Student: Which surface of the target does this binder cover? The target is ferrous iron transport protein A from Desulfovibrionaceae.

Target sequence: MDRREDDNRTHLGAIAPGGQCTVARVGCDGCLGQRLGDLGLVPGETVTVVRNAPLRDPIEIKVSGFLVSLRRCEASLVEVTAK

Starting binder sequence: EEKFEKVLRNLGIDPEDLDKYVSKPAEEIEDELRTRLTEAYEEDEDANLMEAEYKRNGKNYQVFVLLHKGKTYVKVKKQ

The two are predicted to dock like this:
């Protein structure tokens, strides 16, 4: 295992409602990656997942004090460190 | 509030111009935009909805931003 035990890396779509995480990386390039960054999903940012039901769009998150609705496929591209 | 202002500016929205987006009662705005979001997803189209409370000059606003098909739709509820 190359990673240290304090690395709780996962993706935004796996965070349960009420959970907090920190954005580590957005795993896509181009317009989608830029759009996610424009919405405030940038490395170092704290995110709280408000609503996340399996197999259902959207996922609702809180970032920088405002609510954002994402598709599950978009959320899966946002790598986070769970808290 | 400063982070939200930065997000608005990144989307091409001037926080000083929010009053120009004030429209009908907030319940109609929220329902309309959430319906548009759901319809976009049913058509397998990219869409994002942002919602924030924003305070400026002692006034409270509730701001909704829908991103759909490369276009930005802004509606504001003045509280």
């Amino acid at each position: 295992m190359d990673r240290r035990e304090d690395d709780n890396r996962t993706h935004l779509g796996a965070i349960a409602p009420g959970g907090q995480c920190t954005v580590a990386r957005v795993g896509c390039d181009g317009c989608l990656g830029q759009r996610l960054g424009d919405l405030g999903l940038v490395p170092g940012e704290t995110v709280t997942v408000v609503r996340n039901a399996p197999l259902r769009d959207p996922i609702e998150i809180k970032v920088s004090g405002f609510l954002v609705s994402l598709r599950r496929c978009e959320a899966s591209l946002v790598e986070v460190t769970a808290k | 509030e400063e982070k939200f202002e930065k997000v608005l500016r990144n989307l091409g929205i001037d926080p000083e111009d929010l009053d120009k987006y004030v429209s009908k009662p907030a319940e109609e705005i929220e329902d309309e935009l959430r319906t548009r979001l759901t319809e976009a997803y049913e058509e397998d189209e990219d869409a994002n909805l942002m919602e924030a409370e924003y305070k400026r000059n002692g006034k409270n606003y509730q701001v909704f931003v829908l991103l759909h098909k490369g276009k930005t739709y802004v509606k504001v509820k003045k509280q």

Tutor: It covers the target's strand from Phe66 to Leu70, a helix bearing Arg35 and Leu39, and loop residues including Pro58 and Arg71. The binder's first strand pairs with the target's through backbone hydrogen bonds, from binder Leu49 to target Ser69 and binder Glu51 to target Leu67. All structures and effects on binding here are computed, so treat them as informed guesses rather than measurements.

Student: Taking each change to the binder against the running best, might L37M + A47K be expected to bind more poorly?

Tutor: Yes, poorer binding is expected. In the binder's third helix, Leu37 grazes target Pro58 and Ser69, while methionine only grazes Ser69. Lys47, on the first strand, brings a positive charge near target Arg71, which may be unfavorable. Binder Arg34 also loses its salt bridge to target Glu60, and binder Tyr41 leaves Arg71. Neither change is kept.

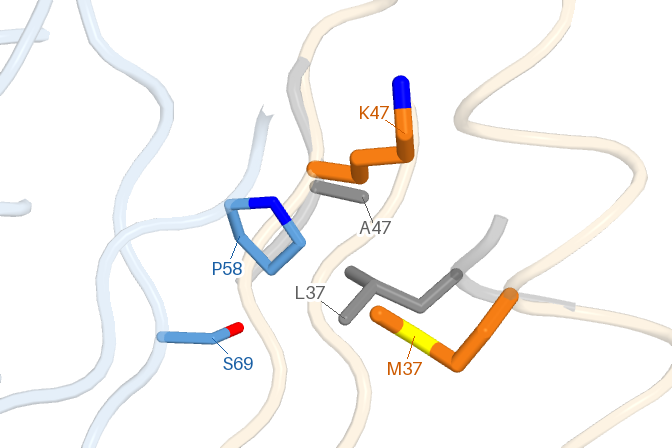
A47K and L37M are shown by target Pro58 and Ser69, with old side chains gray, new ones orange and target residues blue. Here and below, any dashes link polar atoms that lie close in one sampled model; only those that persist from model to model count as bonds in the text.

Student: Should I worry that Y41L + L67F might wreck binding?

Tutor: No, predicted binding is about the same. Leu41, in the third helix, keeps tyrosine's contacts with target Pro58 and Arg71 but not Asp57. On the binder's second strand, Phe67 rests against target Arg35 and Leu39 as leucine does, so either hydrophobic side chain seems to fit. The starting design remains the running best.

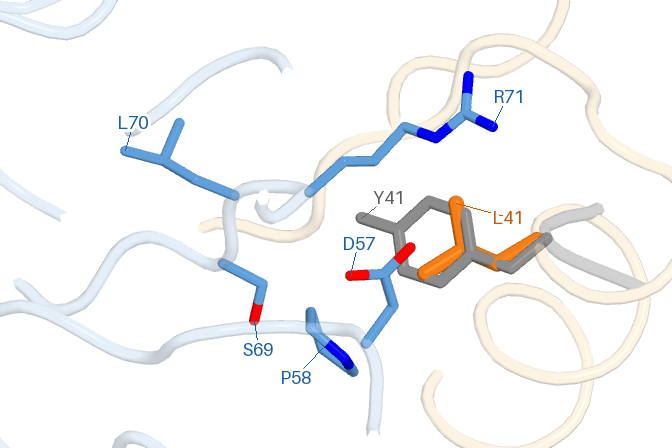
Y41L is shown with target Asp57, Pro58, Ser69, Leu70 and Arg71.

Student: Would Y41L + M50V be a gain or a loss?

Tutor: A predicted gain. Here Leu41 covers target Asp57, Pro58 and Arg71. On the first strand, Val50 keeps methionine's contact with target Phe66 and trades Leu39 for Val68. Binder Asn10 also gains a hydrogen bond to the backbone of target Asp38. Valine favors strands and may help the chains settle together, though it is not tested alone. Both changes enter the running best.

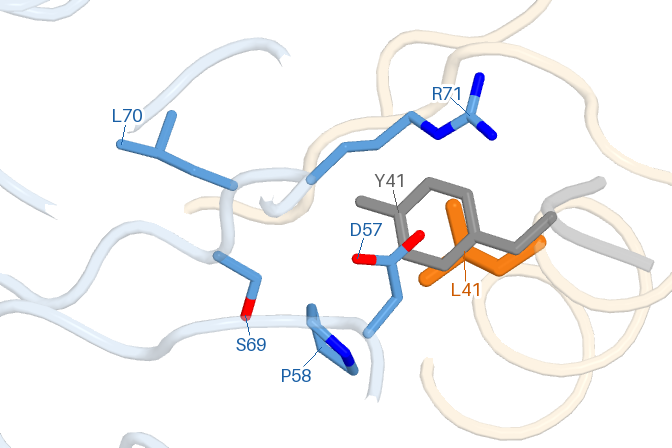
Y41L appears beside target Asp57, Pro58, Ser69, Leu70 and Arg71.

Student: Might T35S + K78I weaken binding?

Tutor: No, binding should be similar in the model. Binder position 35, in the third helix, and position 78, in the third strand, make no lasting target contact before or after. The running best stands.

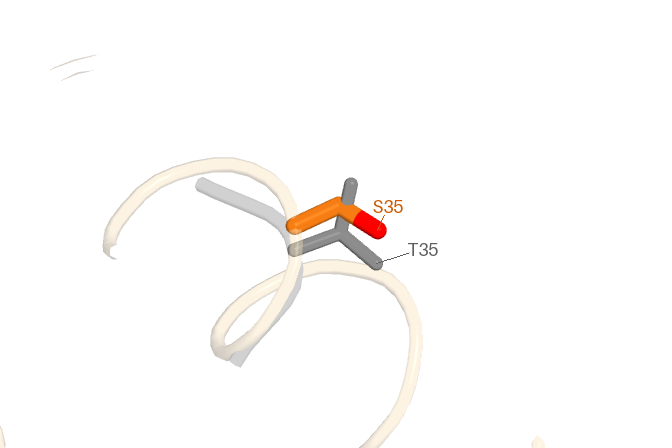
T35S is shown, with no target residue near enough to draw.

Student: Is K3P + L37Y cause for concern?

Tutor: No, it is predicted to enhance binding. Tyr37 sits against target Pro58 and Ser69, which leucine only brushes. Aromatic rings pair well with proline, a plausible source of the gain. Pro3, early in the first helix where proline is often tolerated, keeps lysine's contact with target Ser64 and could also contribute. Binder Arg34 loses its salt bridge to target Glu60, so that link seems dispensable. Both changes join the running best.

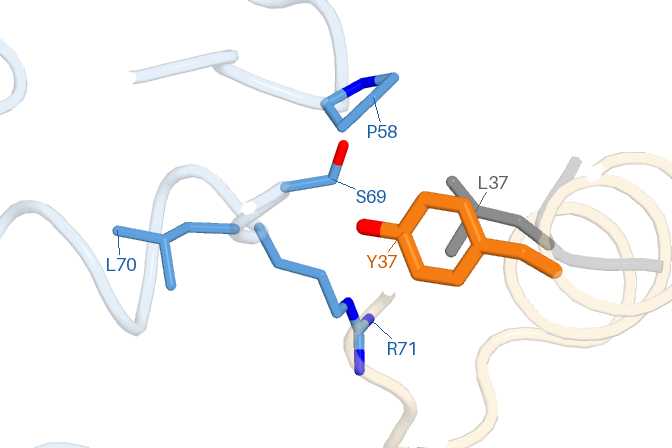
L37Y is shown with target Pro58, Ser69, Leu70 and Arg71.

Student: Does N10K + L67E help or hurt?

Tutor: It hurts predicted binding. Lys10, in the first helix, still touches target Asp38 but lacks asparagine's hydrogen bond to its backbone. Binder Glu67 gives up leucine's contacts with target Arg35 and Leu39. Both changes offer an opposite charge to a nearby target residue, yet neither forms a salt bridge. They are dropped.

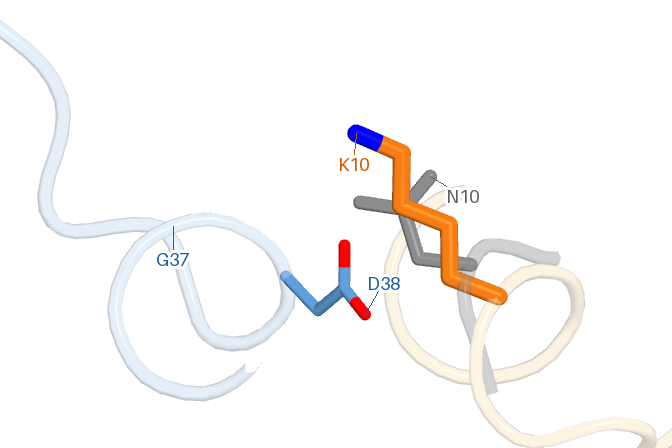
N10K is shown with target Gly37 and Asp38.

Student: Would you expect poorer binding from E45P + E51K?

Tutor: Yes, that is the prediction. Binder Lys51 preserves the backbone pairing with target Leu67 and adds side-chain contact. In the binder's loop, Pro45 leans on target Arg71 more than glutamate does, but neighboring Asp44 and Asp46 lose their salt bridges to it. Proline may reshape the loop, and both changes make the binder less negative. The running best stays.

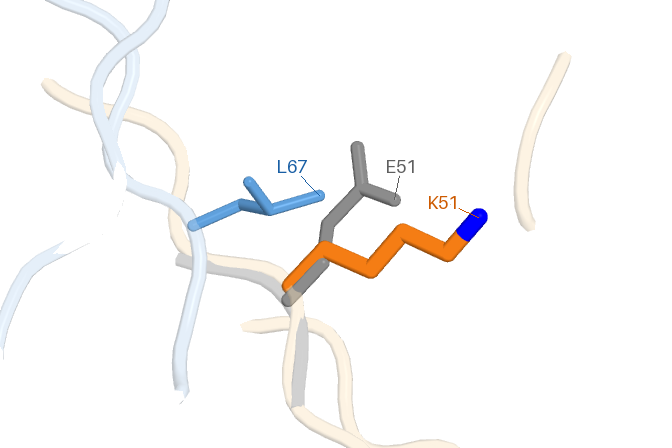
E51K is shown beside target Leu67.

Student: I'm worried about V22Q + D44G. Should I be?

Tutor: No, it seems to leave predicted binding alone. Binder position 22, in a loop, has no steady target contact either way. Gly44 loses aspartate's salt bridge with target Arg71, apparently at little cost, perhaps because binder Asp46 also pairs with that arginine. Neither change is adopted.

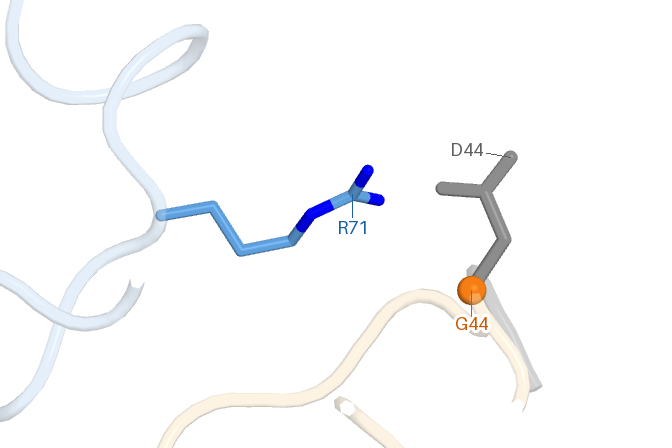
D44G is shown with target Arg71.

Student: Is D44K + V50I a gain or a loss?

Tutor: Neither, by prediction. Binder Lys44 gives up the salt bridge and only skims target Arg71, so even a reversed charge appears tolerable here. Ile50, branched near the backbone like valine, retains target Phe66 and reaches Leu39 too, without a net benefit for the pair. The running best is unchanged.

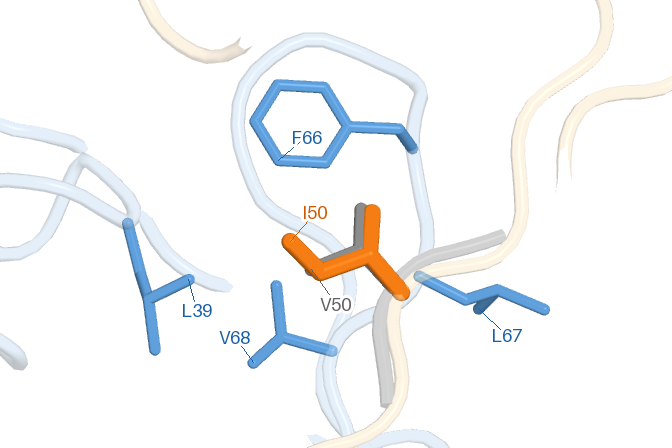
V50I is shown with target Leu39, Phe66, Leu67 and Val68.

Student: Might Y37I + V50M bind more poorly?

Tutor: Yes, far poorer binding is expected. Binder Ile37 loses target Pro58 and hardly reaches Ser69. Met50 touches more than valine does, spanning target Leu39, Phe66 and Val68, and binder Ala52 gains contact with Phe66, but binder Asn10 loses its hydrogen bond to target Asp38. Those additions seemingly cannot replace the ring and that bond. Both changes are discarded.

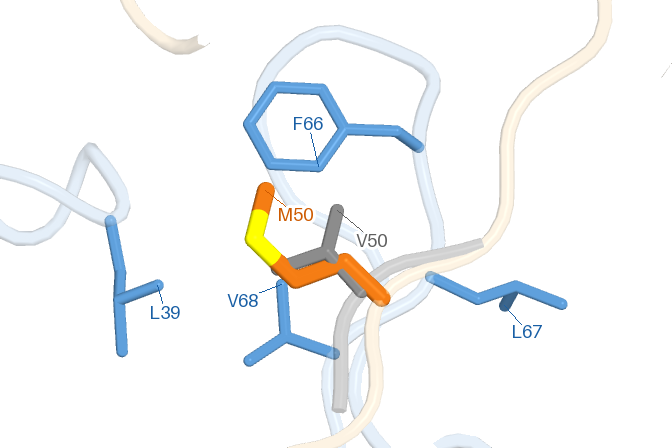
V50M is shown among target Leu39, Phe66, Leu67 and Val68.

Student: Could P3Q + A47H wreck binding?

Tutor: Yes, binding is predicted to worsen sharply. Binder Gln3 touches target Ser64 as proline does. His47 lies against target Arg71, whereas alanine just skims Glu74. Despite some new contacts elsewhere, binder Tyr37 loses target Ser69, binder Leu41 loses Arg71, and binder Leu67 loses target Leu39. A bulkier residue at 47 may displace the interface, though Gln3 could share the blame. Neither is kept.

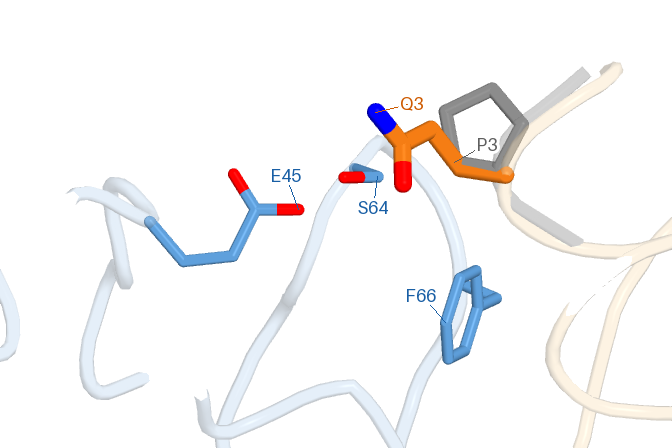
P3Q is shown with target Glu45, Ser64 and Phe66.

Student: Which way does L49Y + L67D move binding?

Tutor: Toward a large predicted loss. Binder Tyr49 keeps the backbone pairing with target Ser69 and adds side-chain contact. However, binder Asp67 leaves target Arg35 and Leu39, and binder Asn48 loses hydrogen bonds to target Glu74 and the Ser69 backbone. As with glutamate, an acid at 67 seems unsuited to this nonpolar patch, although the tyrosine may also matter. The running best holds.

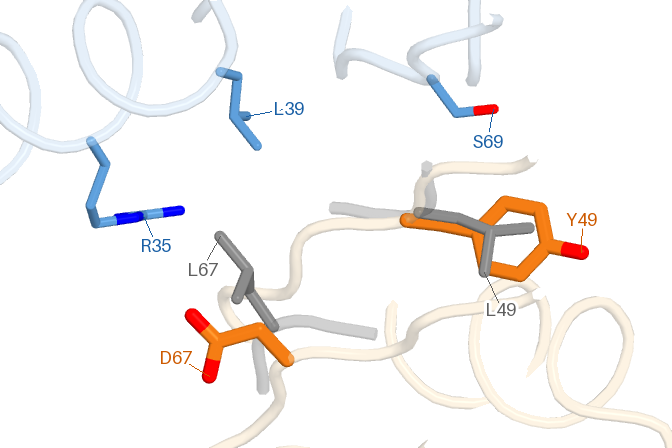
L49Y and L67D are shown with target Arg35, Leu39 and Ser69.

Student: Might D44G + Q62V be expected to bind less well?

Tutor: No, similar binding is expected. Binder Gly44 again forfeits the salt bridge to target Arg71, and position 62, on the second strand, has no steady target contact as glutamine or valine. Nothing is carried forward.

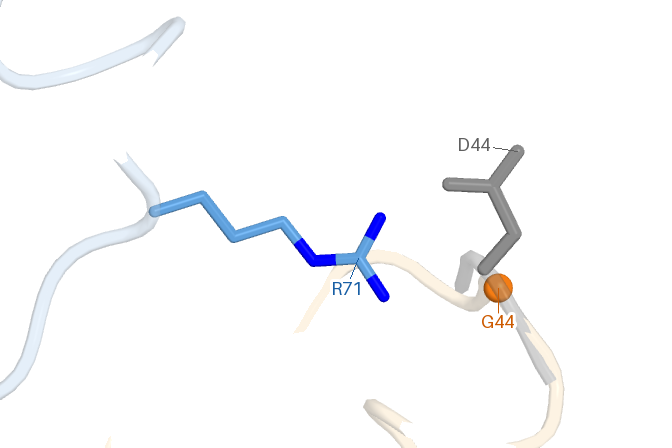
D44G appears next to target Arg71.

Student: Should L41H + E45G worry me?

Tutor: Yes, predicted binding is much worse. Binder His41 and the backbone of Gly45 both hydrogen-bond to target Arg71, but histidine loses leucine's contact with target Pro58. Binder Asp44 and Asp46 also lose their salt bridges to Arg71, with Asp46 turning to target Arg35. The new bonds probably fail to repay the lost nonpolar cover and charge pairing. Both changes are set aside.

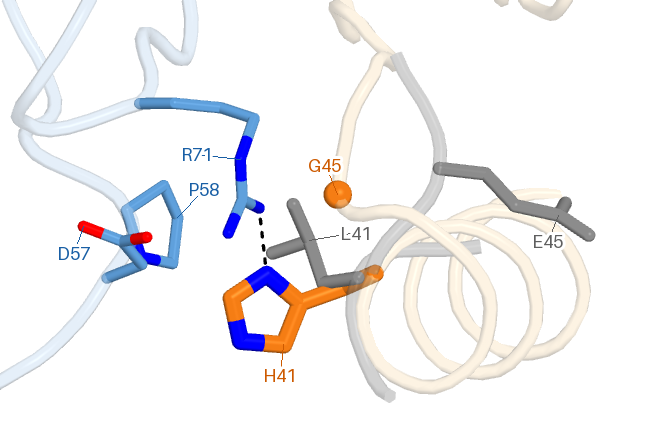
L41H and E45G are shown with target Asp57, Pro58 and Arg71.

Student: Would D44N + E45D be a gain or a loss?

Tutor: Neither one, in the predictions. Binder Asn44 replaces the salt bridge to target Arg71 with a hydrogen bond, and Asp45 stays marginal, like glutamate. Binder Asp46 loses its bridge too, while the Leu41 backbone gains a hydrogen bond to Arg71. Neutral partners may therefore suffice while Leu41 still covers target Pro58. The running best remains.

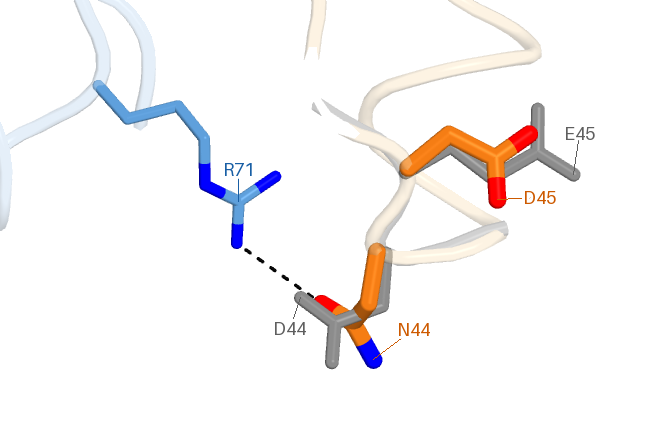
D44N and E45D are shown beside target Arg71.

Student: Might F4L + Y37D bind more poorly?

Tutor: Yes, much poorer binding is expected. In the binder's first helix, Leu4 only brushes target Phe66, which phenylalanine meets firmly. The short, charged Asp37 loses target Pro58 and Ser69, and binder Asp46 shifts from target Arg71 to Arg35. Removing either aromatic ring could explain the decline, and neither change is kept.

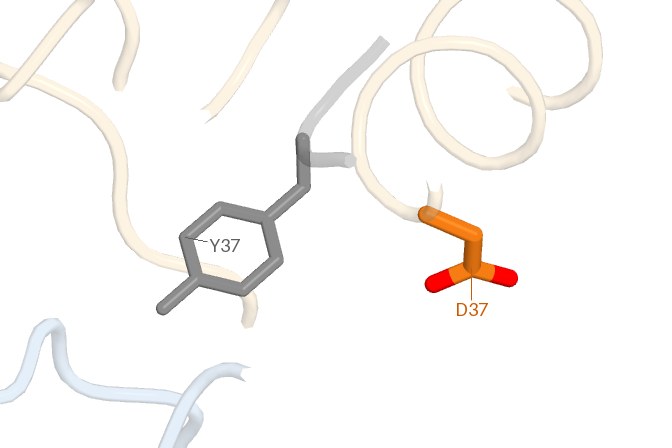
Y37D is shown with the old binder laid onto the new pose and no target residue near enough to draw.

Student: Which design is best overall?

Tutor: The one carrying K3P + L37Y + Y41L + M50V. It is predicted to bind far better than the starting design, with a confidently modelled interface.

Final binder sequence: EEPFEKVLRNLGIDPEDLDKYVSKPAEEIEDELRTRYTEALEEDEDANLVEAEYKRNGKNYQVFVLLHKGKTYVKVKKQ

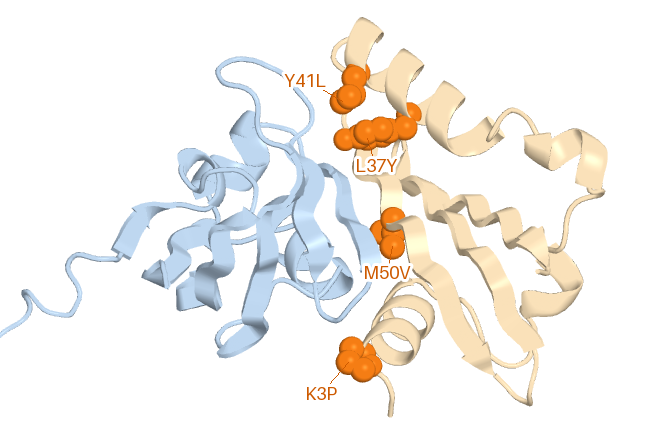
The whole final complex is shown with the target pale blue, the binder pale orange and side chains differing from the start as orange spheres.

Student: So what does this target want from a binder?

Tutor: The predictions favor a strand paired with target Leu67 and Ser69, with nonpolar side chains on either side. Target Phe66 is covered by binder Phe4, Val7 and a branched residue at 50, valine or isoleucine. Target Pro58 appears best served by tyrosine at 37 and leucine at 41. Target Arg35 and Leu39 suit leucine or phenylalanine at binder position 67.

The best design also keeps Pro3 by target Ser64, Asn10 bonded to the backbone of target Asp38, and Asn48 bonded to target Arg35, Ser69 and Glu74. Target Arg71 takes acidic or hydrogen-bonding partners, though binder position 44 is forgiving.

Because the changes come in pairs, individual blame is uncertain. Still, the predictions argue against acids at binder position 67, losing the rings at 4 and 37, histidine at 41, bulky residues at 47, and proline or glycine at 45.